User: How can an antibody grip a surface crowded with charged side chains that water already solvates well? The target is the bacterial cell division protein ZapA, and the binder is an antibody Fv.

Target: MNDHEQNLVRVTIYGHEYTVRAVADPDYINEVAAYVDERMRETELNLDGPQSPTRISILAAMSITDELFTEKRKRSSSLEQIEDRAVALSNLVDEVLESSFKD

Starting Fv: VH: QVQLVESGGGVVQPGGSLRLSCAASGFTLSKYSMHWVRQVPGKGLEWVAIIFHVRGSQYYADSVQGRFTISRDNSKKTLFLRMNSLRAEDTAVYYCAKASPPYYPYDYWGQGTLVTVSS VL: DIQMTQSPSTLSASVGDRVTITCRASQGVNKALAWYQQKPGKAPKLLIYKASTLDSGVPSRFSGSGSGTEFTLTITSLQPEDFATYYCQQTLRRFTFGQGTKVEIK

Predicted starting complex, target first:
């Protein structure tokens, strides 16, 4: 019998509010949300002209993923797996960026 | 309780340099984005620079890009603005401000320090 | 950059008047909009953030409304201490301020 309740954590990312279910640590969820928010703002500052929030979020996710893979390479000798993933992600980004953000 | 105190303002000739300091107390400096804002006496407010808390990334208004540098020393709880190649239009009162996520209002401001650039 | 345009630039009012100041953004900023009050020789003071949330200790005669591109600061019964300059600021991108609205005694 498990009576654990998940907390609903209200976060704001790039001006939009979201509710996230968190089991143990609302402070951690807020820290993650703040990290994503800051990366989106940084990403937007490097772009010319108005951008859709969707495009900004995808570019921010790419930036965060690149940071993650870079840290993994520093700590691991398993570089071929990381390189394979980086190539796959690069192809996905090209497809997303070349498609219309009409949705 | 949060307190911000600017110092280092003064009179300088065009082309000169100054370094402003903002002593912070009552909060952990590295957990908040910190900003510089300036105001020409009798005129409006102009955002100058930000240092983001998570990565320490710095961004500047176009009017100061390449001439000003924002930085912080978390151990001394101090925010800095180094101003090089100063121009007459940089004459202003300079404020430091603390911004609170997620909407980043400036909930605490210093008293301001005057920078006068004149020949 | 997102330009913030306040209107009016100056307004004259008497104690007890209802005062309305508008702020228009050139692009949508959702609710990332703050209002500040500034008196001569003093630092600005935060009044409202998130478009409509009063900061702690701000009198209830102040209110904010709006979302996206159009925002309003209202003072429902102007007091002598409310003669000041008011600024809006968008905080979504590059943190730009409006030009300010000076509220003067009539």
């Amino acid at each position: 019998m498990n009576d654990h309740e998940q907390n609903l954590v209200r976060v704001t990312i790039y001006g939009h509010e979201y509710t996230v279910r968190a089991v143990a640590d609302p402070d951690y969820i807020n820290e993650v949300a703040a990290y994503v928010d800051e990366r989106m703002r940084e990403t937007e500052l490097n772009l010319d002209g108005p951008q859709s929030p969707t495009r900004i979020s995808i570019l921010a996710a790419m930036s965060i993923t690149d940071e993650l893979f870079t840290e993994k390479r520093k700590r691991s000798s398993s570089l071929e797996q990381i390189e394979d993933r980086a190539v796959a992600l690069s192809n996905l980004v090209d497809e997303v960026l070349e498609s219309s953000f009409k949705d | 309780q949060v307190q911000l105190v600017e110092s280092g303002g003064g009179v300088v000739q065009p082309g000169g340099s100054l370094r402003l300091s903002c002593a912070a107390s009552g909060f952990t400096l590295s957990k908040y984005s910190m900003h510089w804002v300036r105001q020409v006496p009798g005129k409006g407010l102009e955002w100058v620079a930000i240092i983001f808390h998570v990565r320490g990334s710095q961004y500047y208004a176009d009017s100061v890009q390449g001439r000003f540098t924002i930085s912080r020393d978390n151990s001394k709880k101090t925010l800095f603005l180094r101003m090089n190649s100063l121009r007459a239009e940089d004459t202003a009162v300079y404020y430091c401000a603390k911004a609170s996520p997620p909407y980043y209002p400036y909930d605490y401001w210093g008293q301001g320090t005057l920078v006068t650039v004149s020949s | 950059d997102i330009q913030m345009t306040q209107s009016p630039s100056t307004l004259s009012a008497s104690v007890g008047d209802r005062v309305t100041i508008t702020c228009r953004a050139s692009q949508g900023v959702n609710k990332a909009l703050a209002w500040y009050q500034q008196k001569p020789g003093k630092a600005p003071k935060l009044l409202i953030y998130k478009a409509s949330t009063l900061d702690s200790g701000v009198p209830s005669r102040f209110s904010g409304s709006g979302s996206g591109t159009e925002f309003t600061l209202t003072i429902t019964s102007l007091q002598p201490e409310d003669f000041a300059t008011y600024y809006c600021q968008q905080t979504l991108r590059r943190f730009t301020f409006g030009q300010g609205t000076k509220v003067e005694i009539k």

Reply: It has to replace the displaced water with suitable polar partners and close packing. All structures and binding effects here are predictions, and none is measured. Numbering is sequential along each chain.

A target helix presents Glu38, Arg41, Glu42, Glu44 and Leu45, mainly to heavy-chain CDR2 and light-chain CDR3. Beside it, the target stretch from Thr12 to Glu17 meets heavy-chain CDR3 and the light chain. Each variant is compared with the parent sequence, meaning the best design so far.

User: What does light-chain Thr91Asp do?

Reply: It is computed to be neutral and is not kept. Both residues hydrogen-bond to target Arg41 through the backbone, which may explain why the side chain matters little. Light-chain Asn30 gains contacts with target Tyr14 and His16, without net benefit.

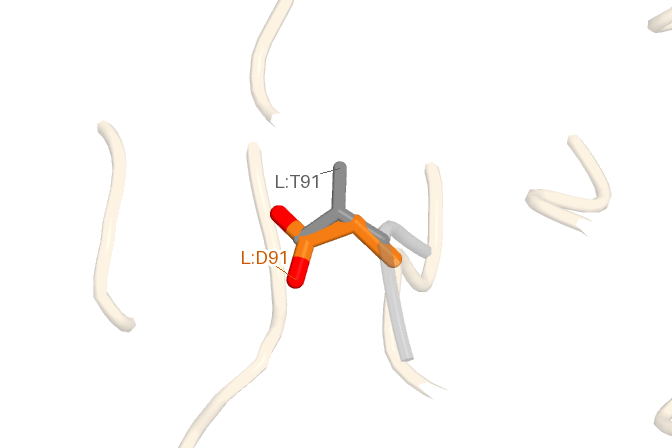
Light-chain Thr91Asp, with no target residue near enough to draw; close-ups show old side chains in gray, new ones in orange and target residues in blue. The close-ups each come from a single predicted structure, whose polar contacts are dashed; some don't hold up in repeat predictions, and the text doesn't count them.

User: And light-chain Arg94Asn?

Reply: The computed outcome is essentially unchanged, so the parent sequence stays. Arginine rests against target Leu45, whereas asparagine only grazes it, suggesting that this contact contributes little.

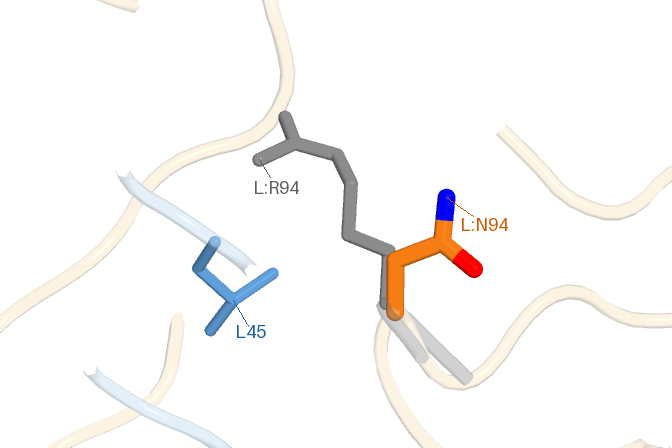
Light-chain Arg94Asn beside target Leu45.

User: What about the same substitution next door, light-chain Arg93Asn?

Reply: This one is computed to be favorable and enters the parent sequence. Arginine forms a salt bridge with target Glu44. Asparagine instead hydrogen-bonds to Glu44 and the Arg41 backbone while nestling against Arg41 and Leu45. A short amide fitted close to the helix may be worth more than a flexible ion pair. Elsewhere, light-chain Asn30 gains contacts with target Gly15 and His16.

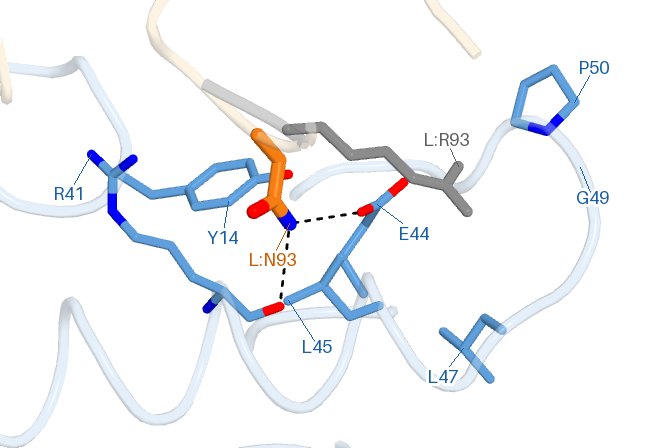
Light-chain Arg93Asn among target residues including Arg41, Glu44 and Leu45.

User: How does heavy-chain His53Pro + Pro102Lys fare?

Reply: The pair is computed to be strongly unfavorable and is dropped. In the parent sequence, heavy-chain His53 hydrogen-bonds to target Glu38 through both backbone and side chain, and heavy-chain Pro102 touches target Thr12. The variant has no reliable modelled placement. Proline lacks a backbone NH and could disrupt the Glu38 bond, but this variant cannot separate the two substitutions.

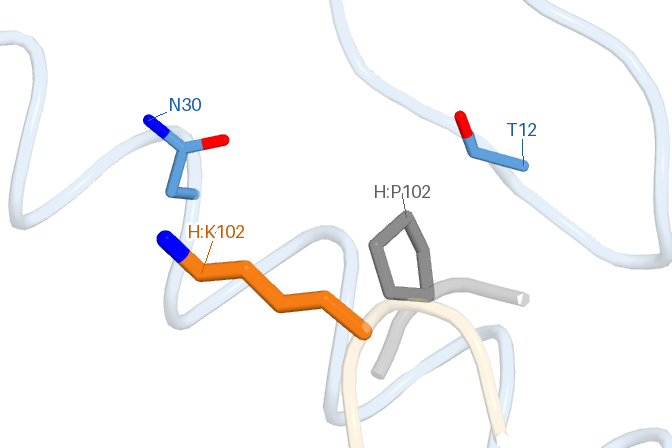
Heavy-chain Pro102Lys with target Thr12 and Asn30.

User: What happens with light-chain Asn30Tyr?

Reply: Tyrosine is computed to be favorable and is carried forward. Both residues lie against target Gly15 and His16 and hydrogen-bond to His16, so the contacts alone do not explain the gain. Possibly the ring covers the exposed backbone around glycine more fully.

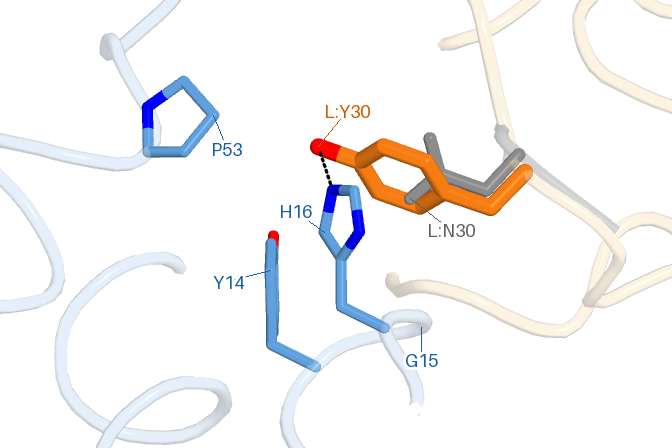
Light-chain Asn30Tyr near target Tyr14, Gly15 and His16.

User: And light-chain Gln27Arg?

Reply: It is computed to make no real difference, and glutamine stays. Glutamine has no lasting target contact, while arginine reaches Pro50 and forms a salt bridge with Glu44. However, light-chain Arg94 loses its own bridge to that glutamate, so one ion pair seems simply to replace another.

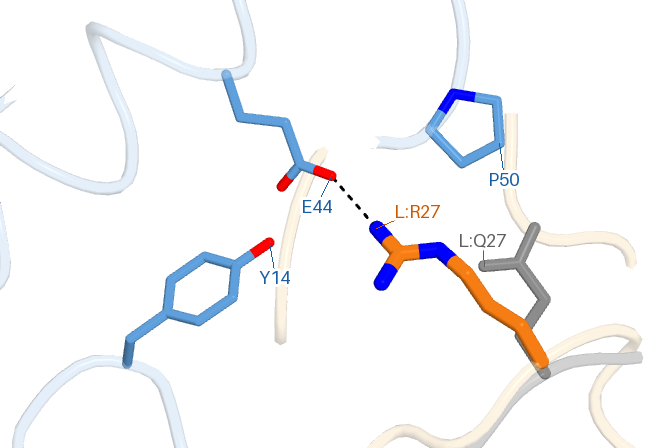
Light-chain Gln27Arg with target Tyr14, Glu44 and Pro50.

User: What about heavy-chain Arg55Asn + light-chain Tyr30Ser?

Reply: Together they are computed to be highly unfavorable, so neither is kept. The substitutions remove the arginine that pairs with target Glu42 and the ring that covers target Gly15 and His16. Either loss could matter, but the modelled complex is too uncertain to show what the new residues do.

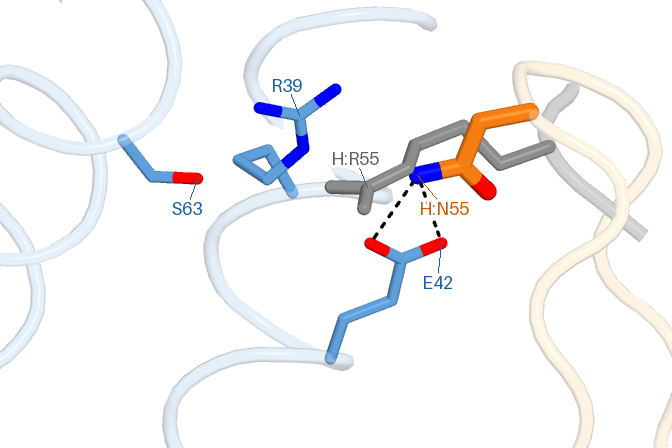
Heavy-chain Arg55Asn with target Arg39, Glu42 and Ser63.

User: How about heavy-chain Val54Phe + Pro105Glu?

Reply: This variant is computed to be favorable and becomes the parent sequence. Valine touches target Tyr35 and Glu38. Phenylalanine keeps those contacts and the backbone hydrogen bond to Glu38, and extends along the helix to Glu31 and Ala34. Neither residue at heavy-chain position 105 consistently meets the target. The ring is thus the likelier contributor, though the pair does not establish that. Meanwhile, heavy-chain Tyr103 loses its hydrogen bond to target Thr12, and light-chain Asn93 shifts from target Arg41 toward Glu44.

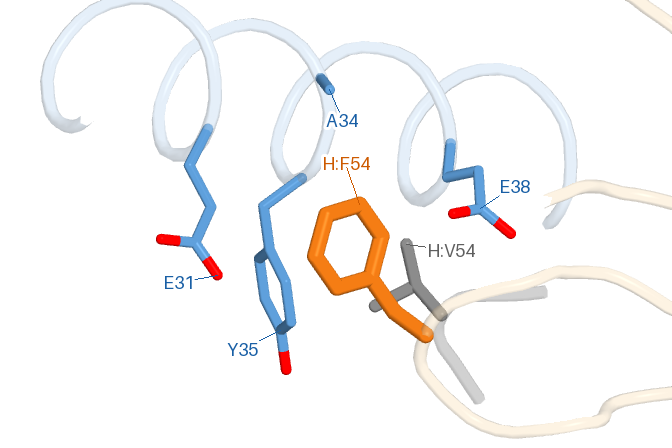
Heavy-chain Val54Phe beside target Glu31, Ala34, Tyr35 and Glu38.

User: What does heavy-chain Phe54Val do, with heavy-chain Glu105 left in place?

Reply: The reversal is computed to be strongly unfavorable, so phenylalanine remains. Valine retains the backbone bond to target Glu38 but no longer reaches Glu31 or Ala34. This isolates position 54 and supports the inference that broader coverage of the helix matters. Any benefit from heavy-chain Glu105 remains unproven.

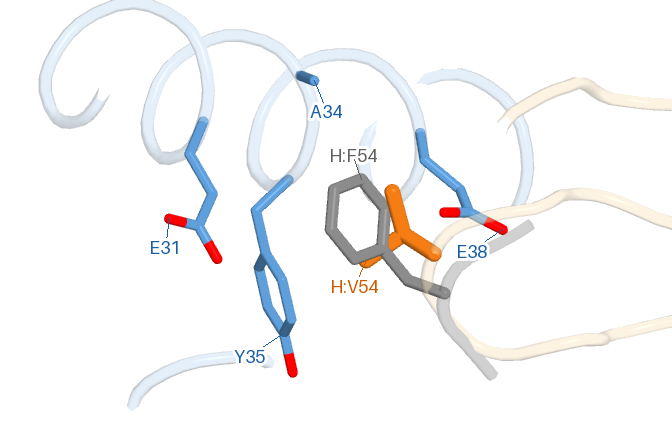
Heavy-chain Phe54Val beside target Glu31, Ala34, Tyr35 and Glu38.

User: And light-chain Leu92Tyr?

Reply: That substitution is computed to be unfavorable and is set aside. Both side chains contact target Tyr14, but the variant loses the backbone hydrogen bond to target Arg41, and neighboring light-chain Asn93 comes away from target Leu45. The bulkier ring may nudge the loop out of position.

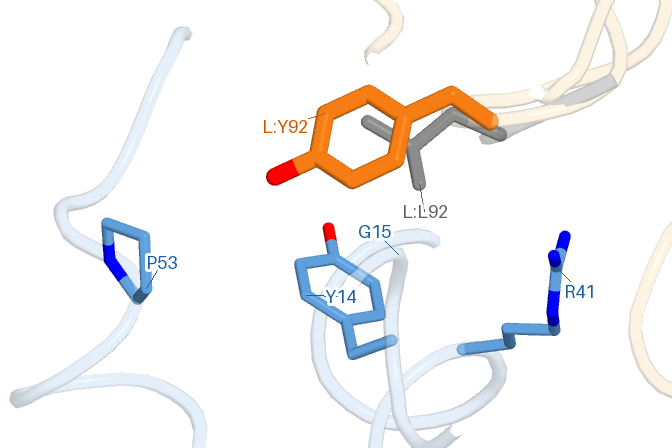
Light-chain Leu92Tyr near target Tyr14, Gly15 and Arg41.

User: What comes of light-chain Asn93Asp?

Reply: Aspartate is computed to be very unfavorable, and asparagine is retained. The hydrogen bond to target Glu44 and the contact with Leu45 disappear, leaving a negative charge beside Glu44. Since the two side chains are nearly the same shape, repulsion and the missing hydrogen-bond donor are the likely causes.

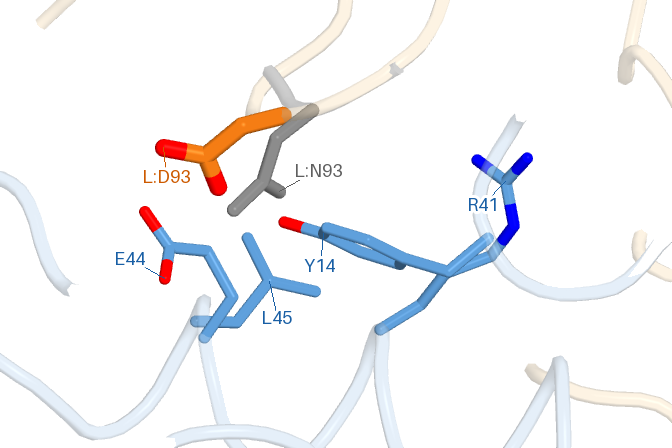
Light-chain Asn93Asp with target Arg41, Glu44 and Leu45.

User: What about heavy-chain Pro102Lys alone?

Reply: Alone, it is computed to be favorable and joins the parent sequence. Lysine keeps the contact with target Thr12 but loses proline's backbone hydrogen bond to Arg41. Adjacent heavy-chain Tyr103 now lies against target Glu17 and hydrogen-bonds to it. A less constrained loop may allow this, and positive charge may suit the acidic surface, although lysine forms no salt bridge. The result points to heavy-chain His53Pro as the problem in the earlier pair, with the caveat that the parent sequence has since changed.

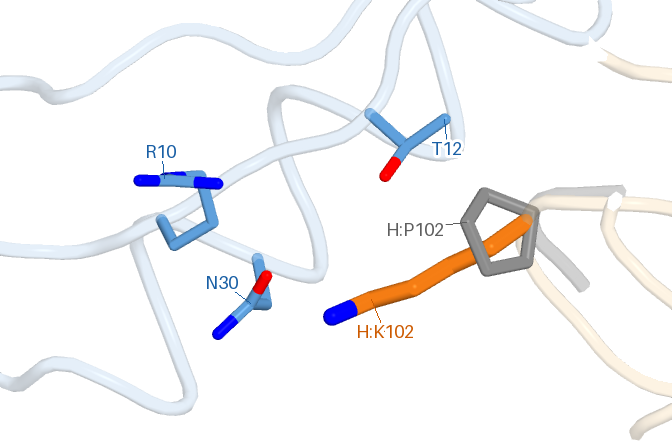
Heavy-chain Pro102Lys with target Arg10, Thr12 and Asn30.

User: How does heavy-chain Tyr103Trp compare?

Reply: It is computed to be about even, so tyrosine stays. Both rings cover target Thr12, Gly15 and Glu17, but tryptophan lacks the hydrogen bond to Glu17. Either that bond adds little or the larger ring compensates.

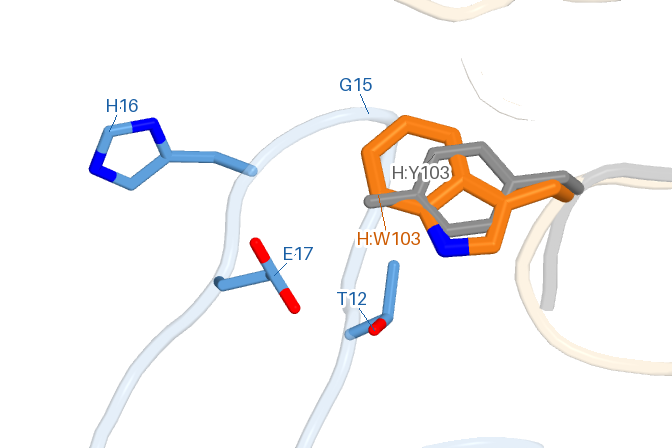
Heavy-chain Tyr103Trp near target Thr12, Gly15 and Glu17.

User: And heavy-chain Arg55Trp?

Reply: Here the change is computed to be strongly unfavorable, and it is discarded. Arginine forms a salt bridge with target Glu42, despite lying against the like-charged Arg39. With tryptophan, the antibody is modelled in a different orientation, and the ring meets target His16 and Pro53. The salt bridge may therefore help position the antibody, consistent with the earlier variant containing heavy-chain Arg55Asn.

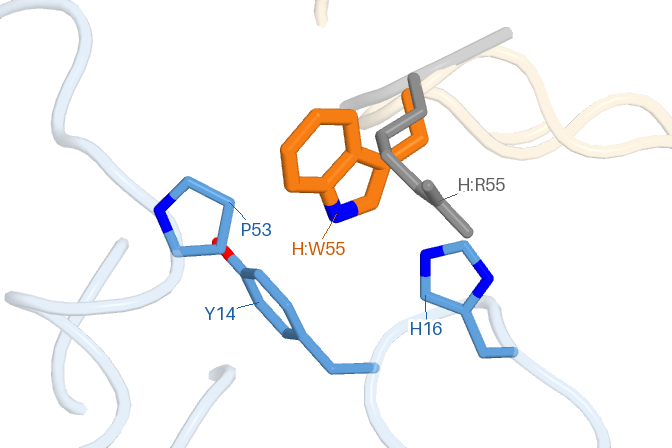
Heavy-chain Arg55Trp with target Tyr14, His16 and Pro53, the old binder overlaid on the new pose.

User: What does light-chain Lys50His do?

Reply: Its computed effect is neutral, and it is not adopted. Lysine's salt bridge with target Glu17 gives way to simple packing, while heavy-chain Lys102 gains a hydrogen bond to the target Arg10 backbone and light-chain Asn93 touches target Arg41. This ion pair appears replaceable.

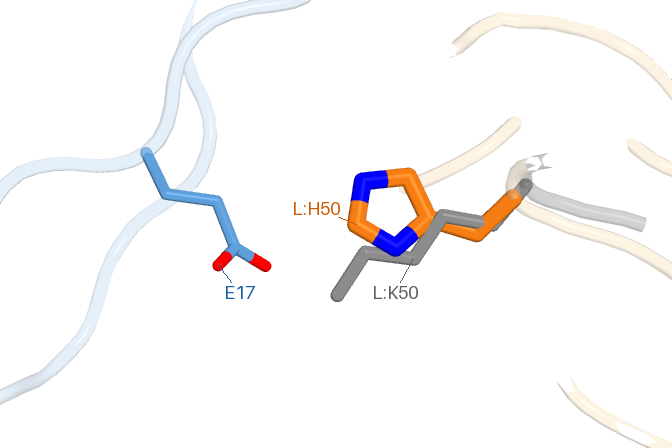
Light-chain Lys50His beside target Glu17.

User: Which design is best overall, and what does this target want from a binder?

Reply: The best carries heavy-chain Val54Phe + Pro102Lys + Pro105Glu and light-chain Asn30Tyr + Arg93Asn. It is computed to be far more favorable than the start, with a confidently predicted interface.

Final Fv: VH: QVQLVESGGGVVQPGGSLRLSCAASGFTLSKYSMHWVRQVPGKGLEWVAIIFHFRGSQYYADSVQGRFTISRDNSKKTLFLRMNSLRAEDTAVYYCAKASPKYYEYDYWGQGTLVTVSS VL: DIQMTQSPSTLSASVGDRVTITCRASQGVYKALAWYQQKPGKAPKLLIYKASTLDSGVPSRFSGSGSGTEFTLTITSLQPEDFATYYCQQTLNRFTFGQGTKVEIK

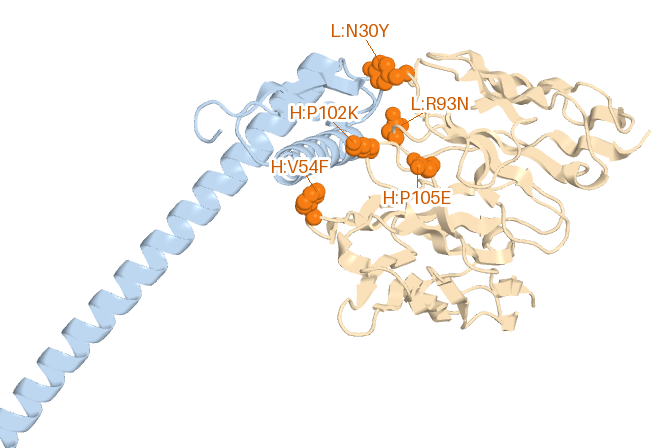
The whole final complex, with the target pale blue, the binder pale orange and side chains that differ from the start as orange spheres.

Along the target helix, the predictions favor phenylalanine at heavy-chain 54 reaching Glu31 and Ala34, arginine at heavy-chain 55 pairing with Glu42, and a neutral amide at light-chain 93 beside Glu44. Heavy-chain Phe52, Tyr59 and Tyr104 also line this helix, though they are untested, and backbone hydrogen bonds engage target Glu38 and Arg41.

Over target Thr12 to Glu17, they favor tyrosine at light-chain 30 and lysine rather than proline at heavy-chain 102, with either tyrosine or tryptophan at heavy-chain 103.

They argue against acid at light-chain 93, enlarging light-chain Leu92 to tyrosine, shrinking heavy-chain Phe54, removing heavy-chain Arg55 and, probably, proline at heavy-chain 53. Charged as this site is, the predictions reward close packing and well-placed hydrogen bonds more consistently than salt bridges.